# Reading a minibinder interface on a fungal glutathione peroxidase

The target, a glutathione peroxidase from Agaricomycetes (possibly a single domain of it): MAVKDTVETAIAGNTITIFSKTYCPYCRRAKALLKEEFPEAKTEILELDDMDEGSAIQDYLWEKTKQRSVPNIFINQKHVGGCDAVVALNSQGKLAELVASA

The starting design, a 78-residue minibinder: GDEIDLNPAERRQRIRELMEMHRAFARVARRVRRKRRAGRPSPFLKRKVRTMAEDFIAIARYNRIYELIPLAEAVLAQ

Co-folded model of the target and the binder:
């Protein structure tokens, strides 16, 4: 399956899409926050360290967003950024607005 | 930015997370060596170990916990 199709299908099909690595503490923190705050939001998590094409997905995400690092988070097809961005938006009440904007 | 200053409690928590991460990639590194010794090398696992160690170093630098970086370098040297 082409990397572009994998990435774009996940982003288009979900309220929240998280490109993640299982061993990354920032990924765990972002996943925990989003699950606690938006437990009913349709969410897809792609654990790139468990996928043969994981590095190629990161390369594609860099081309798409200029962010290669994980967590790499999209909400309603909008690129939010990483853990620090999600935490900051949540503290401002703006994350709920993004999730509801569907 | 690229690096942050942590209060002491935050620093201790980040050290615990990095030590857990180190234990995880050390386990994968042992699997890589075992498979190589058995004549069944895994390029995927070898690349995964390298990536995990590089991610460890990046996180340690970001949190200014430089004393832990040698743990990842030791794994990469094997």
């Amino acid at each position: 399956m082409a990397v572009k199709d994998t990435v774009e299908t996940a982003i288009a099909g979900n309220t929240i899409t998280i490109f993640s690595k299982t061993y990354c503490p920032y990924c765990r923190r972002a996943k925990a926050l989003l699950k606690e705050e938006f437990p009913e939001a349709k969410t897809e998590i792609l654990e790139l360290d468990d996928m043969d094409e994981g590095s190629a997905i990161q390369d594609y995400l860099w081309e798409k967003t200029k962010q290669r690092s994980v967590p790499n988070i999209f909400i309603n097809q909008k690129h939010v950024g990483g853990c620090d961005a999600v935490v900051a938006l949540n503290s401002q009440g703006k994350l709920a607005e993004l999730v509801a904007s569907a | 930015g690229d690096e942050i200053d942590l209060n002491p409690a935050e620093r201790r928590q980040r050290i615990r997370e990095l030590m857990e991460m180190h234990r995880a990639f050390a386990r994968v590194a042992r699997r890589v060596r075992r498979k190589r010794r058995a004549g069944r090398p895994s390029p995927f696992l070898k690349r995964k170990v390298r990536t995990m160690a590089e991610d460890f170093i990046a996180i340690a630098r970001y949190n200014r916990i430089y004393e832990l970086i040698p743990l990842a370098e030791a794994v990469l040297a094997q």

The site on the target combined a loop carrying Lys21, Tyr23 and Cys24 with a helical stretch carrying Pro25, Tyr26, Arg28 and Arg29. It also took in Asp84 and a largely acidic patch made of Asp49, Asp50, Met51 and Asp52. The binder met this surface with its first two helices.

All structures and binding outcomes described here were computed, and none was measured. Each trial was built on the best design so far, the incumbent, and compared with it.

## Tyr23, Pro25 and the first helix

Trial 1 made the substitution M21A, which was expected to hurt binding badly. Met21, on the binder's first helix, had rested against the target's Tyr23, and with alanine there the binder could not be placed reliably. A long, flexible methionine can mould itself to an aromatic ring, whereas a lone methyl group probably fell short of it. The starting design remained the incumbent.

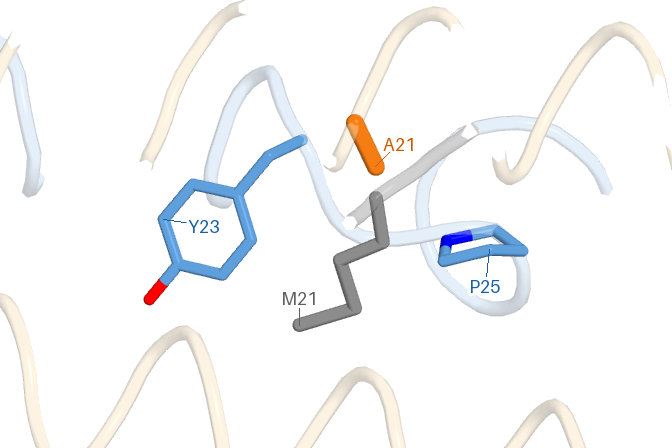
M21A beside the target's Tyr23 and Pro25, with the old side chain in gray, the new one in orange and target residues in blue. Here and below, any dashes link polar atoms that lie close in one sampled model; the text goes by what most predictions agree on, which may be fewer bonds.

Trial 2 combined E17Y with M52Q, and the pair was expected to hurt a great deal. The binder's Glu17, on helix 1, had lain against the target's Pro25, while its Met52, on helix 2, had touched the target's Tyr23. The variant had no dependable binding geometry and was dropped. A bulky ring beside the proline or a polar amide beside the tyrosine could each have been responsible.

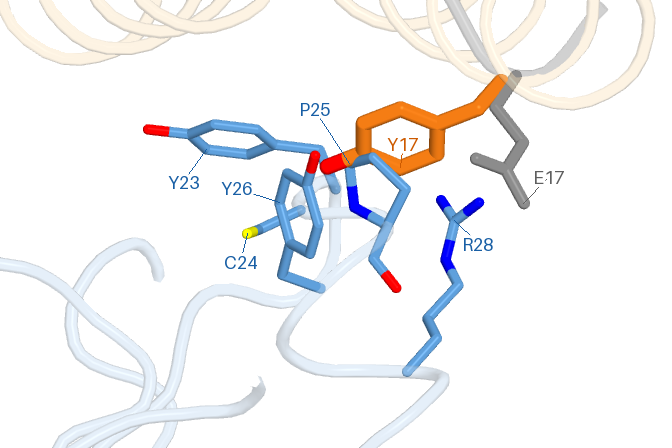
E17Y near the target's Tyr23, Pro25, Tyr26 and Arg28, with the variant laid onto the earlier design's pose.

In trial 3 came V32E, which was expected to help. Neither valine nor glutamate at this helix 1 position kept up any contact with the target, so the contacts did not explain the gain. One possibility is that glutamate, a better helix former than valine, steadied an arginine-rich stretch of the binder. This variant became the incumbent.

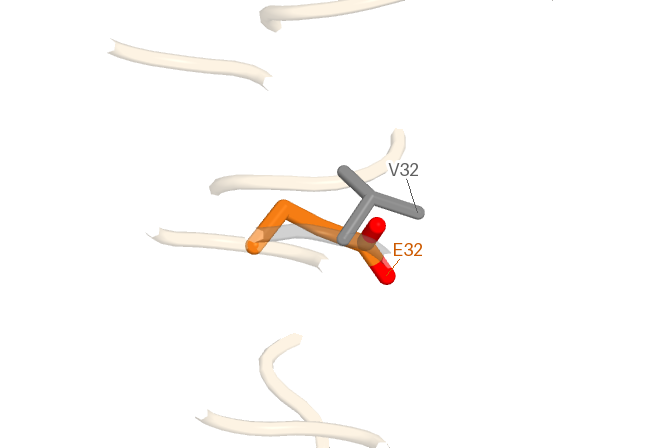
V32E, with no target residue close enough to be drawn.

## The charged patches and the second helix

Trial 4 tried F44W, and predicted binding hardly moved. In the incumbent, Phe44 on helix 2 sat against the target's Asp50 and Asp52, while tryptophan only grazed the target's Asp49 and Asp52. The binder's Met21 gained contact with the target's Pro25, but its Lys48 stopped nestling against the target's Asp49. The larger ring seemed to rearrange contacts without net benefit, and phenylalanine stayed.

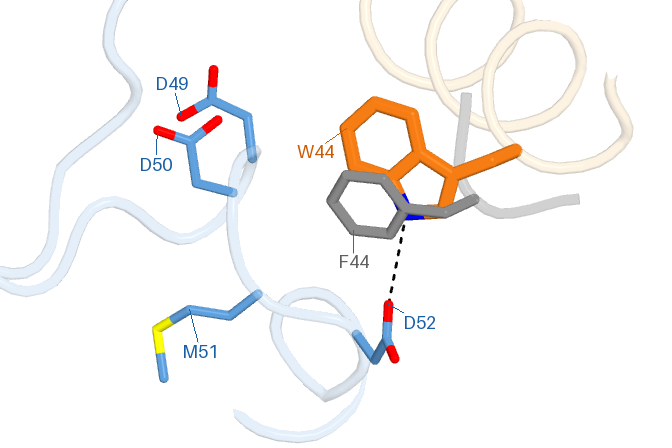
F44W beside the target's Asp49, Asp50, Met51 and Asp52.

D55Y, in trial 5, was expected to hurt severely. Asp55 on the binder's second helix had formed a salt bridge with the target's Lys21, and had both hydrogen-bonded to and leaned against the target's Tyr23. With tyrosine in its place, no trustworthy complex emerged, and the substitution was discarded. The short carboxylate apparently served both neighbours at once, which a large, uncharged ring could not do.

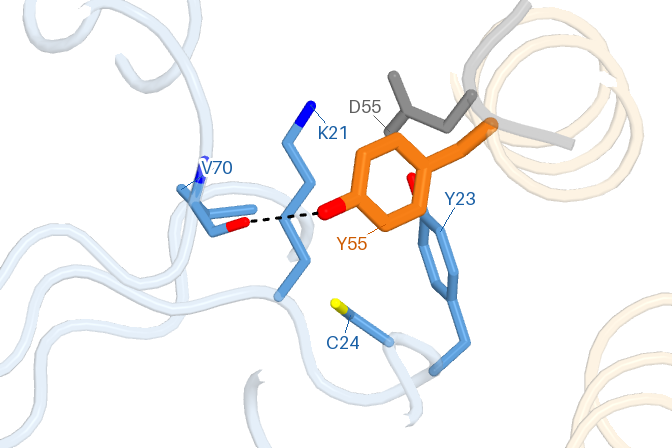
D55Y among the target's Lys21, Tyr23, Cys24 and Val70.

Trial 6 introduced E17H and R47H, which together were expected to hurt heavily. In the incumbent, Glu17 touched the target's Pro25 and paired with its Arg29, while Arg47 on helix 2 paired with the target's Asp52. Histidine is mostly uncharged at neutral pH and would be a poor substitute in either salt bridge. The variant's placement was uncertain, the two effects could not be separated, and neither substitution was kept.

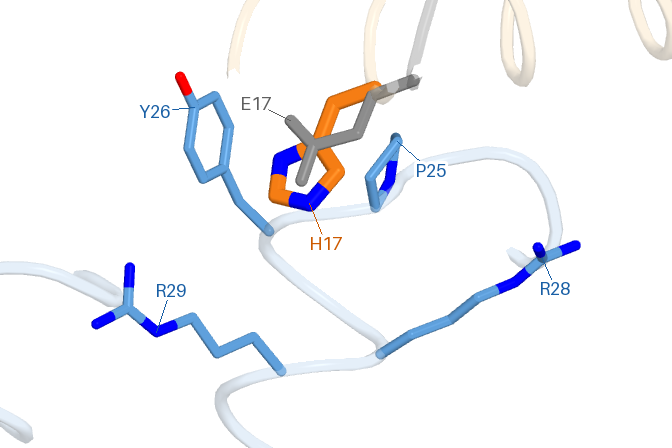
E17H near the target's Pro25, Tyr26, Arg28 and Arg29.

## Around Tyr26 and its neighbours

Trial 7 paired R14M with Y62R, a combination expected to help. Arg14 on helix 1 had hydrogen-bonded to the target's Tyr26, but it also held a positive charge close to the target's Arg29. Methionine lay against the tyrosine ring instead, plausibly relieving repulsion while adding nonpolar contact.

On helix 2, Tyr62 had by now only brushed the target's Tyr26, and arginine likewise skimmed that residue and the target's Asp84. The binder's Ile59 also gained contact with the target's Pro25. Neither substitution was tested alone, so the credit belonged to the pair, and both passed into the new incumbent.

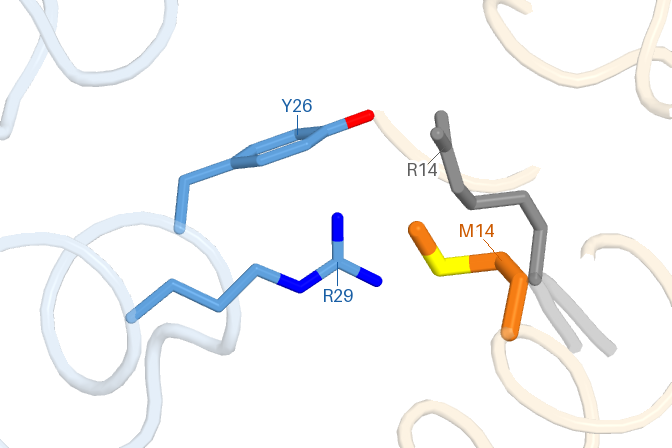
R14M beside the target's Tyr26 and Arg29.

With E17F and I59A, trial 8 was expected to hurt sharply. The binder's Glu17 had engaged the target's Pro25 and Arg29, and Ile59 on helix 2 had covered the target's Pro25 and Tyr26. Phenylalanine could not supply the salt bridge, and alanine offered far less nonpolar surface than isoleucine. Either loss might explain why the variant found no convincing position on the target. The incumbent stood.

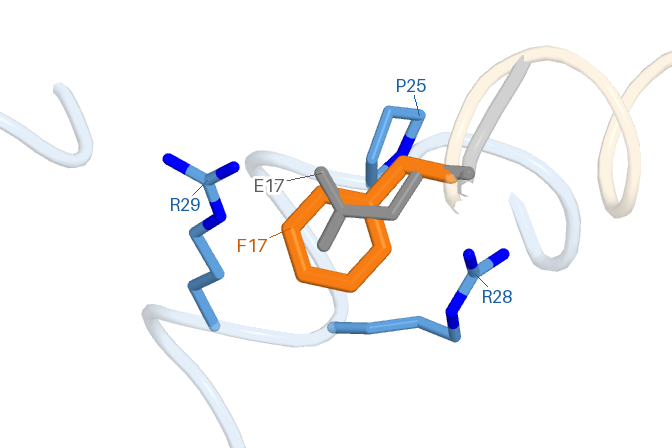
E17F near the target's Pro25, Arg28 and Arg29, with the variant laid onto the earlier design's pose.

Trial 9 made Q13K and E17Q on helix 1, and these were expected to hurt greatly. The binder's Gln13 had just reached the target's Arg29, whereas lysine made no lasting contact. Gln17 still lay against the target's Pro25 but lost the salt bridge to its Arg29. Closer contact between the binder's Arg62 and the target's Tyr26 did not compensate. Both substitutions made the binder more positive near a target arginine, a likely reason for the decline, and both were rejected.

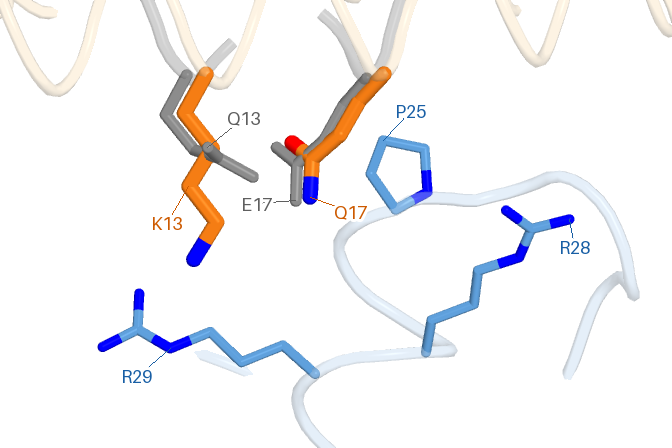
E17Q and Q13K near the target's Pro25, Arg28 and Arg29.

Trial 10 brought together M52Q and I59V, which were expected to hurt by a wide margin. These helix 2 residues had supplied nonpolar contacts, Met52 to the target's Tyr23 and Ile59 to its Pro25 and Tyr26. One became polar and the other lost a carbon, and the complex could no longer be modelled with confidence. This suggested a need for close hydrophobic fit, without showing which position mattered more. The incumbent was unchanged.

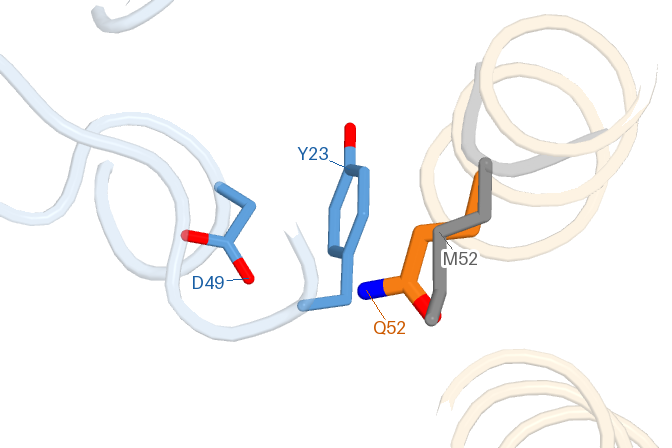
M52Q beside the target's Tyr23 and Asp49.

The substitutions in trial 11 were F25L and R62Q, and they were expected to help. Position 25 on the binder's first helix made no sustained target contact as either phenylalanine or leucine. Gln62 retained arginine's glancing contact with the target's Tyr26 but not the one with its Asp84. Meanwhile, the binder's Met21 gained contact with the target's Pro25. A subtle settling of the helices might account for the gain, though neither substitution could be singled out. Both were carried forward in the new incumbent.

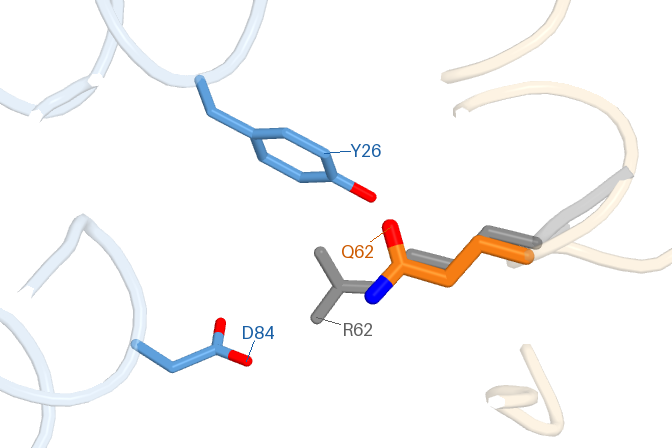
R62Q near the target's Tyr26 and Asp84.

## Lys21, Arg29 and the acidic patch

Trial 12 tested F44R with D55I, and the two were expected to hurt badly. The binder's Phe44 had spread across the target's Asp50, Met51 and Asp52, and its Asp55 had engaged the target's Lys21 and Tyr23. Arginine might seem suited to an acidic patch, but this variant had no reliable fit and was set aside. Isoleucine could make neither of aspartate's polar interactions, which echoed D55Y, so the effect of Arg44 itself remained unknown.

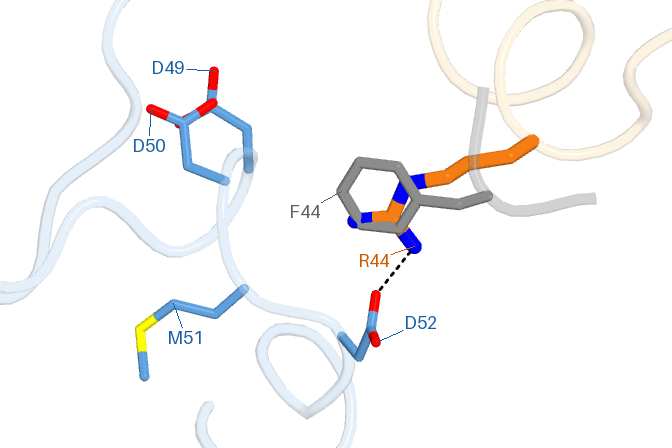
F44R beside the target's Asp49, Asp50, Met51 and Asp52.

Trial 13 made E17H alone, and it was expected to hurt considerably. Histidine kept the contact with the target's Pro25 but gave up the salt bridge to its Arg29. Across on helix 2, Ile59 lost its contact with the target's Tyr26, and Asn63 lost its hydrogen bond to the same residue. Touching the proline was evidently not enough, and the glutamate's charge probably helped hold both helices in position. Glu17 stayed.

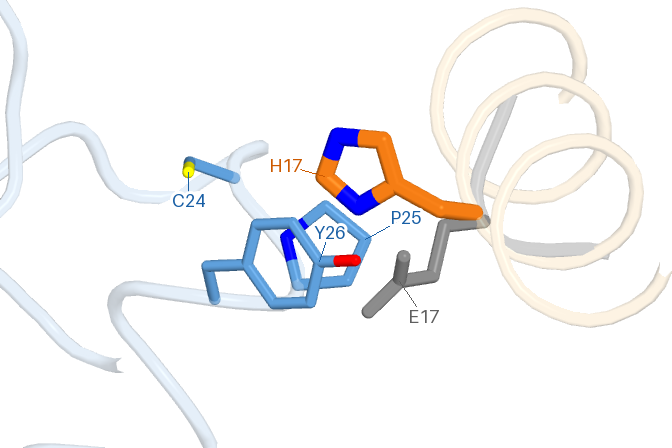
E17H near the target's Cys24, Pro25 and Tyr26, with the old binder laid onto the new pose.

For T51E, in trial 14, the expected effect was neutral. Thr51 on the binder's second helix had lightly touched the target's Lys21 and Tyr23, and glutamate formed a salt bridge with that lysine. Since the binder's Asp55 already paired with it in the incumbent, a second acid may have had little to add. Threonine was retained.

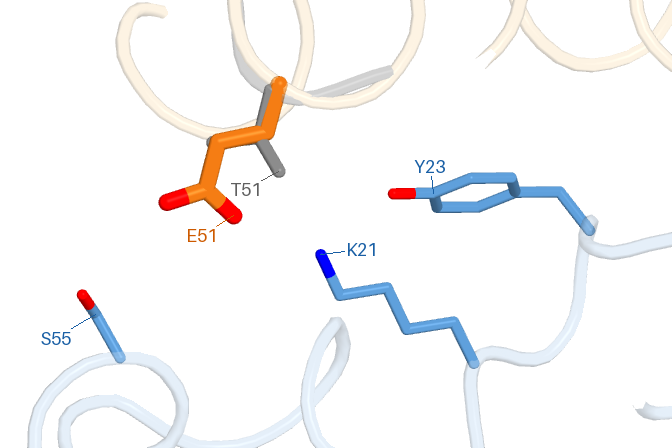
T51E near the target's Lys21, Tyr23 and Ser55.

## The rim of the interface

Trial 15 combined Q62Y and A74G, which were expected neither to help nor to hurt. Tyrosine at binder position 62 made only slight contact with the target's Tyr26, just as glutamine had. Position 74, on the third helix, had no regular contact with the target before or after. Both positions appeared tolerant, although opposing effects could have cancelled, and the incumbent held.

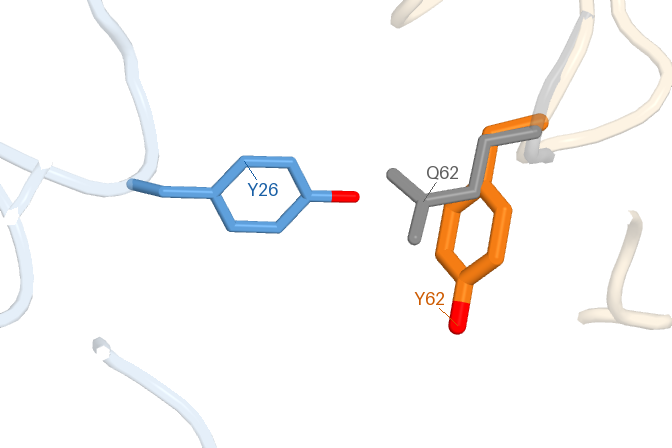
Q62Y beside the target's Tyr26.

E20D followed in trial 16 and was expected to make little difference. Glu20 on helix 1 had formed a salt bridge with the target's Arg28, while aspartate, one carbon shorter, made no persistent contact. That bridge therefore seemed dispensable, at least with a negative charge still in the area. The incumbent kept its glutamate.

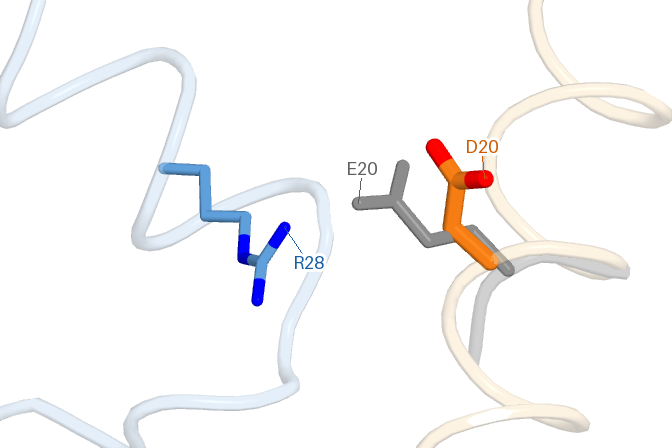
E20D near the target's Arg28.

Trial 17 tried Q62L, leaving predicted binding about where it was. Leucine settled against the target's Tyr26, which glutamine had merely skimmed. With the binder's Met14 and Ile59 already on that ring, further nonpolar contact may have been worth little. Gln62 remained.

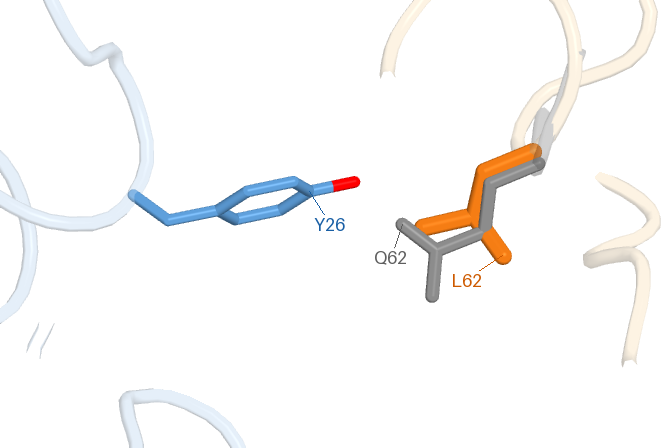
Q62L beside the target's Tyr26.

In trial 18, E17Q and K48Q were together expected to hurt substantially. Gln17 again touched the target's Pro25 without bridging to its Arg29. Lys48 on helix 2 had lain along the target's Asp49 and formed salt bridges with that residue and Asp50, whereas glutamine only grazed Asp49. The binder's Met21 also lost the target's Pro25. Removing charge pairs from both helices was the likely cause, though their shares were unknown, and the variant was dropped.

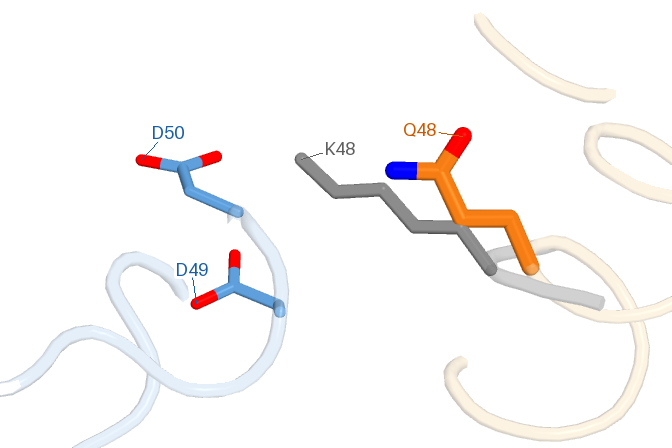
K48Q beside the target's Asp49 and Asp50.

## The interface as a whole

The best design was the one from trial 11, which differed from the start by R14M, F25L, V32E and Y62Q. It had a confidently modelled interface and was expected to bind far better than the starting design.

Its sequence: GDEIDLNPAERRQMIRELMEMHRALARVARRERRKRRAGRPSPFLKRKVRTMAEDFIAIARQNRIYELIPLAEAVLAQ

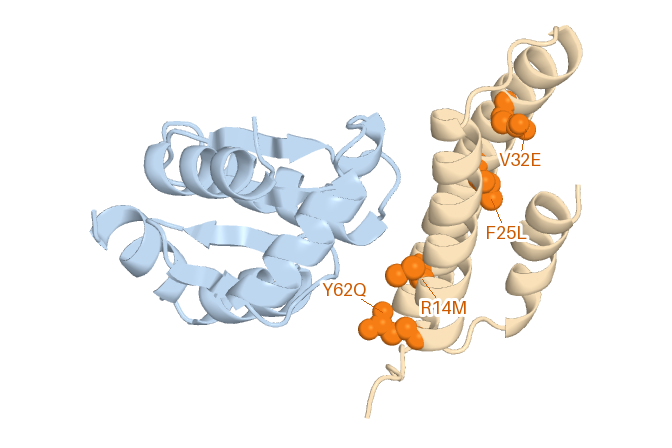
The final complex, with the target in pale blue, the binder in pale orange and the side chains that differ from the start as orange spheres.

The predictions favored a binder that covered the target's Tyr23, Pro25 and Tyr26 with sizeable nonpolar side chains. The case for the binder's Met21 was direct, while support for its Met14, Met52 and Ile59 came from paired substitutions. Its Phe44 lay over the acidic patch, where tryptophan offered no advantage, and its Asn63 hydrogen-bonded to the target's Tyr26.

They also favored well-placed charges: glutamate at binder position 17 for the target's Arg29, aspartate at 55 for the target's Lys21 and Tyr23 and, less certainly, lysine at 48 for the target's Asp49 and Asp50. Binder positions 20, 51 and 62 were more forgiving, and contacts gained or lost there made little predicted difference. What the predictions argued against was replacing the acid at binder position 17 or 55, trimming the nonpolar side chains over the target's rings or making them polar, and probably placing positive charge near the target's Arg29.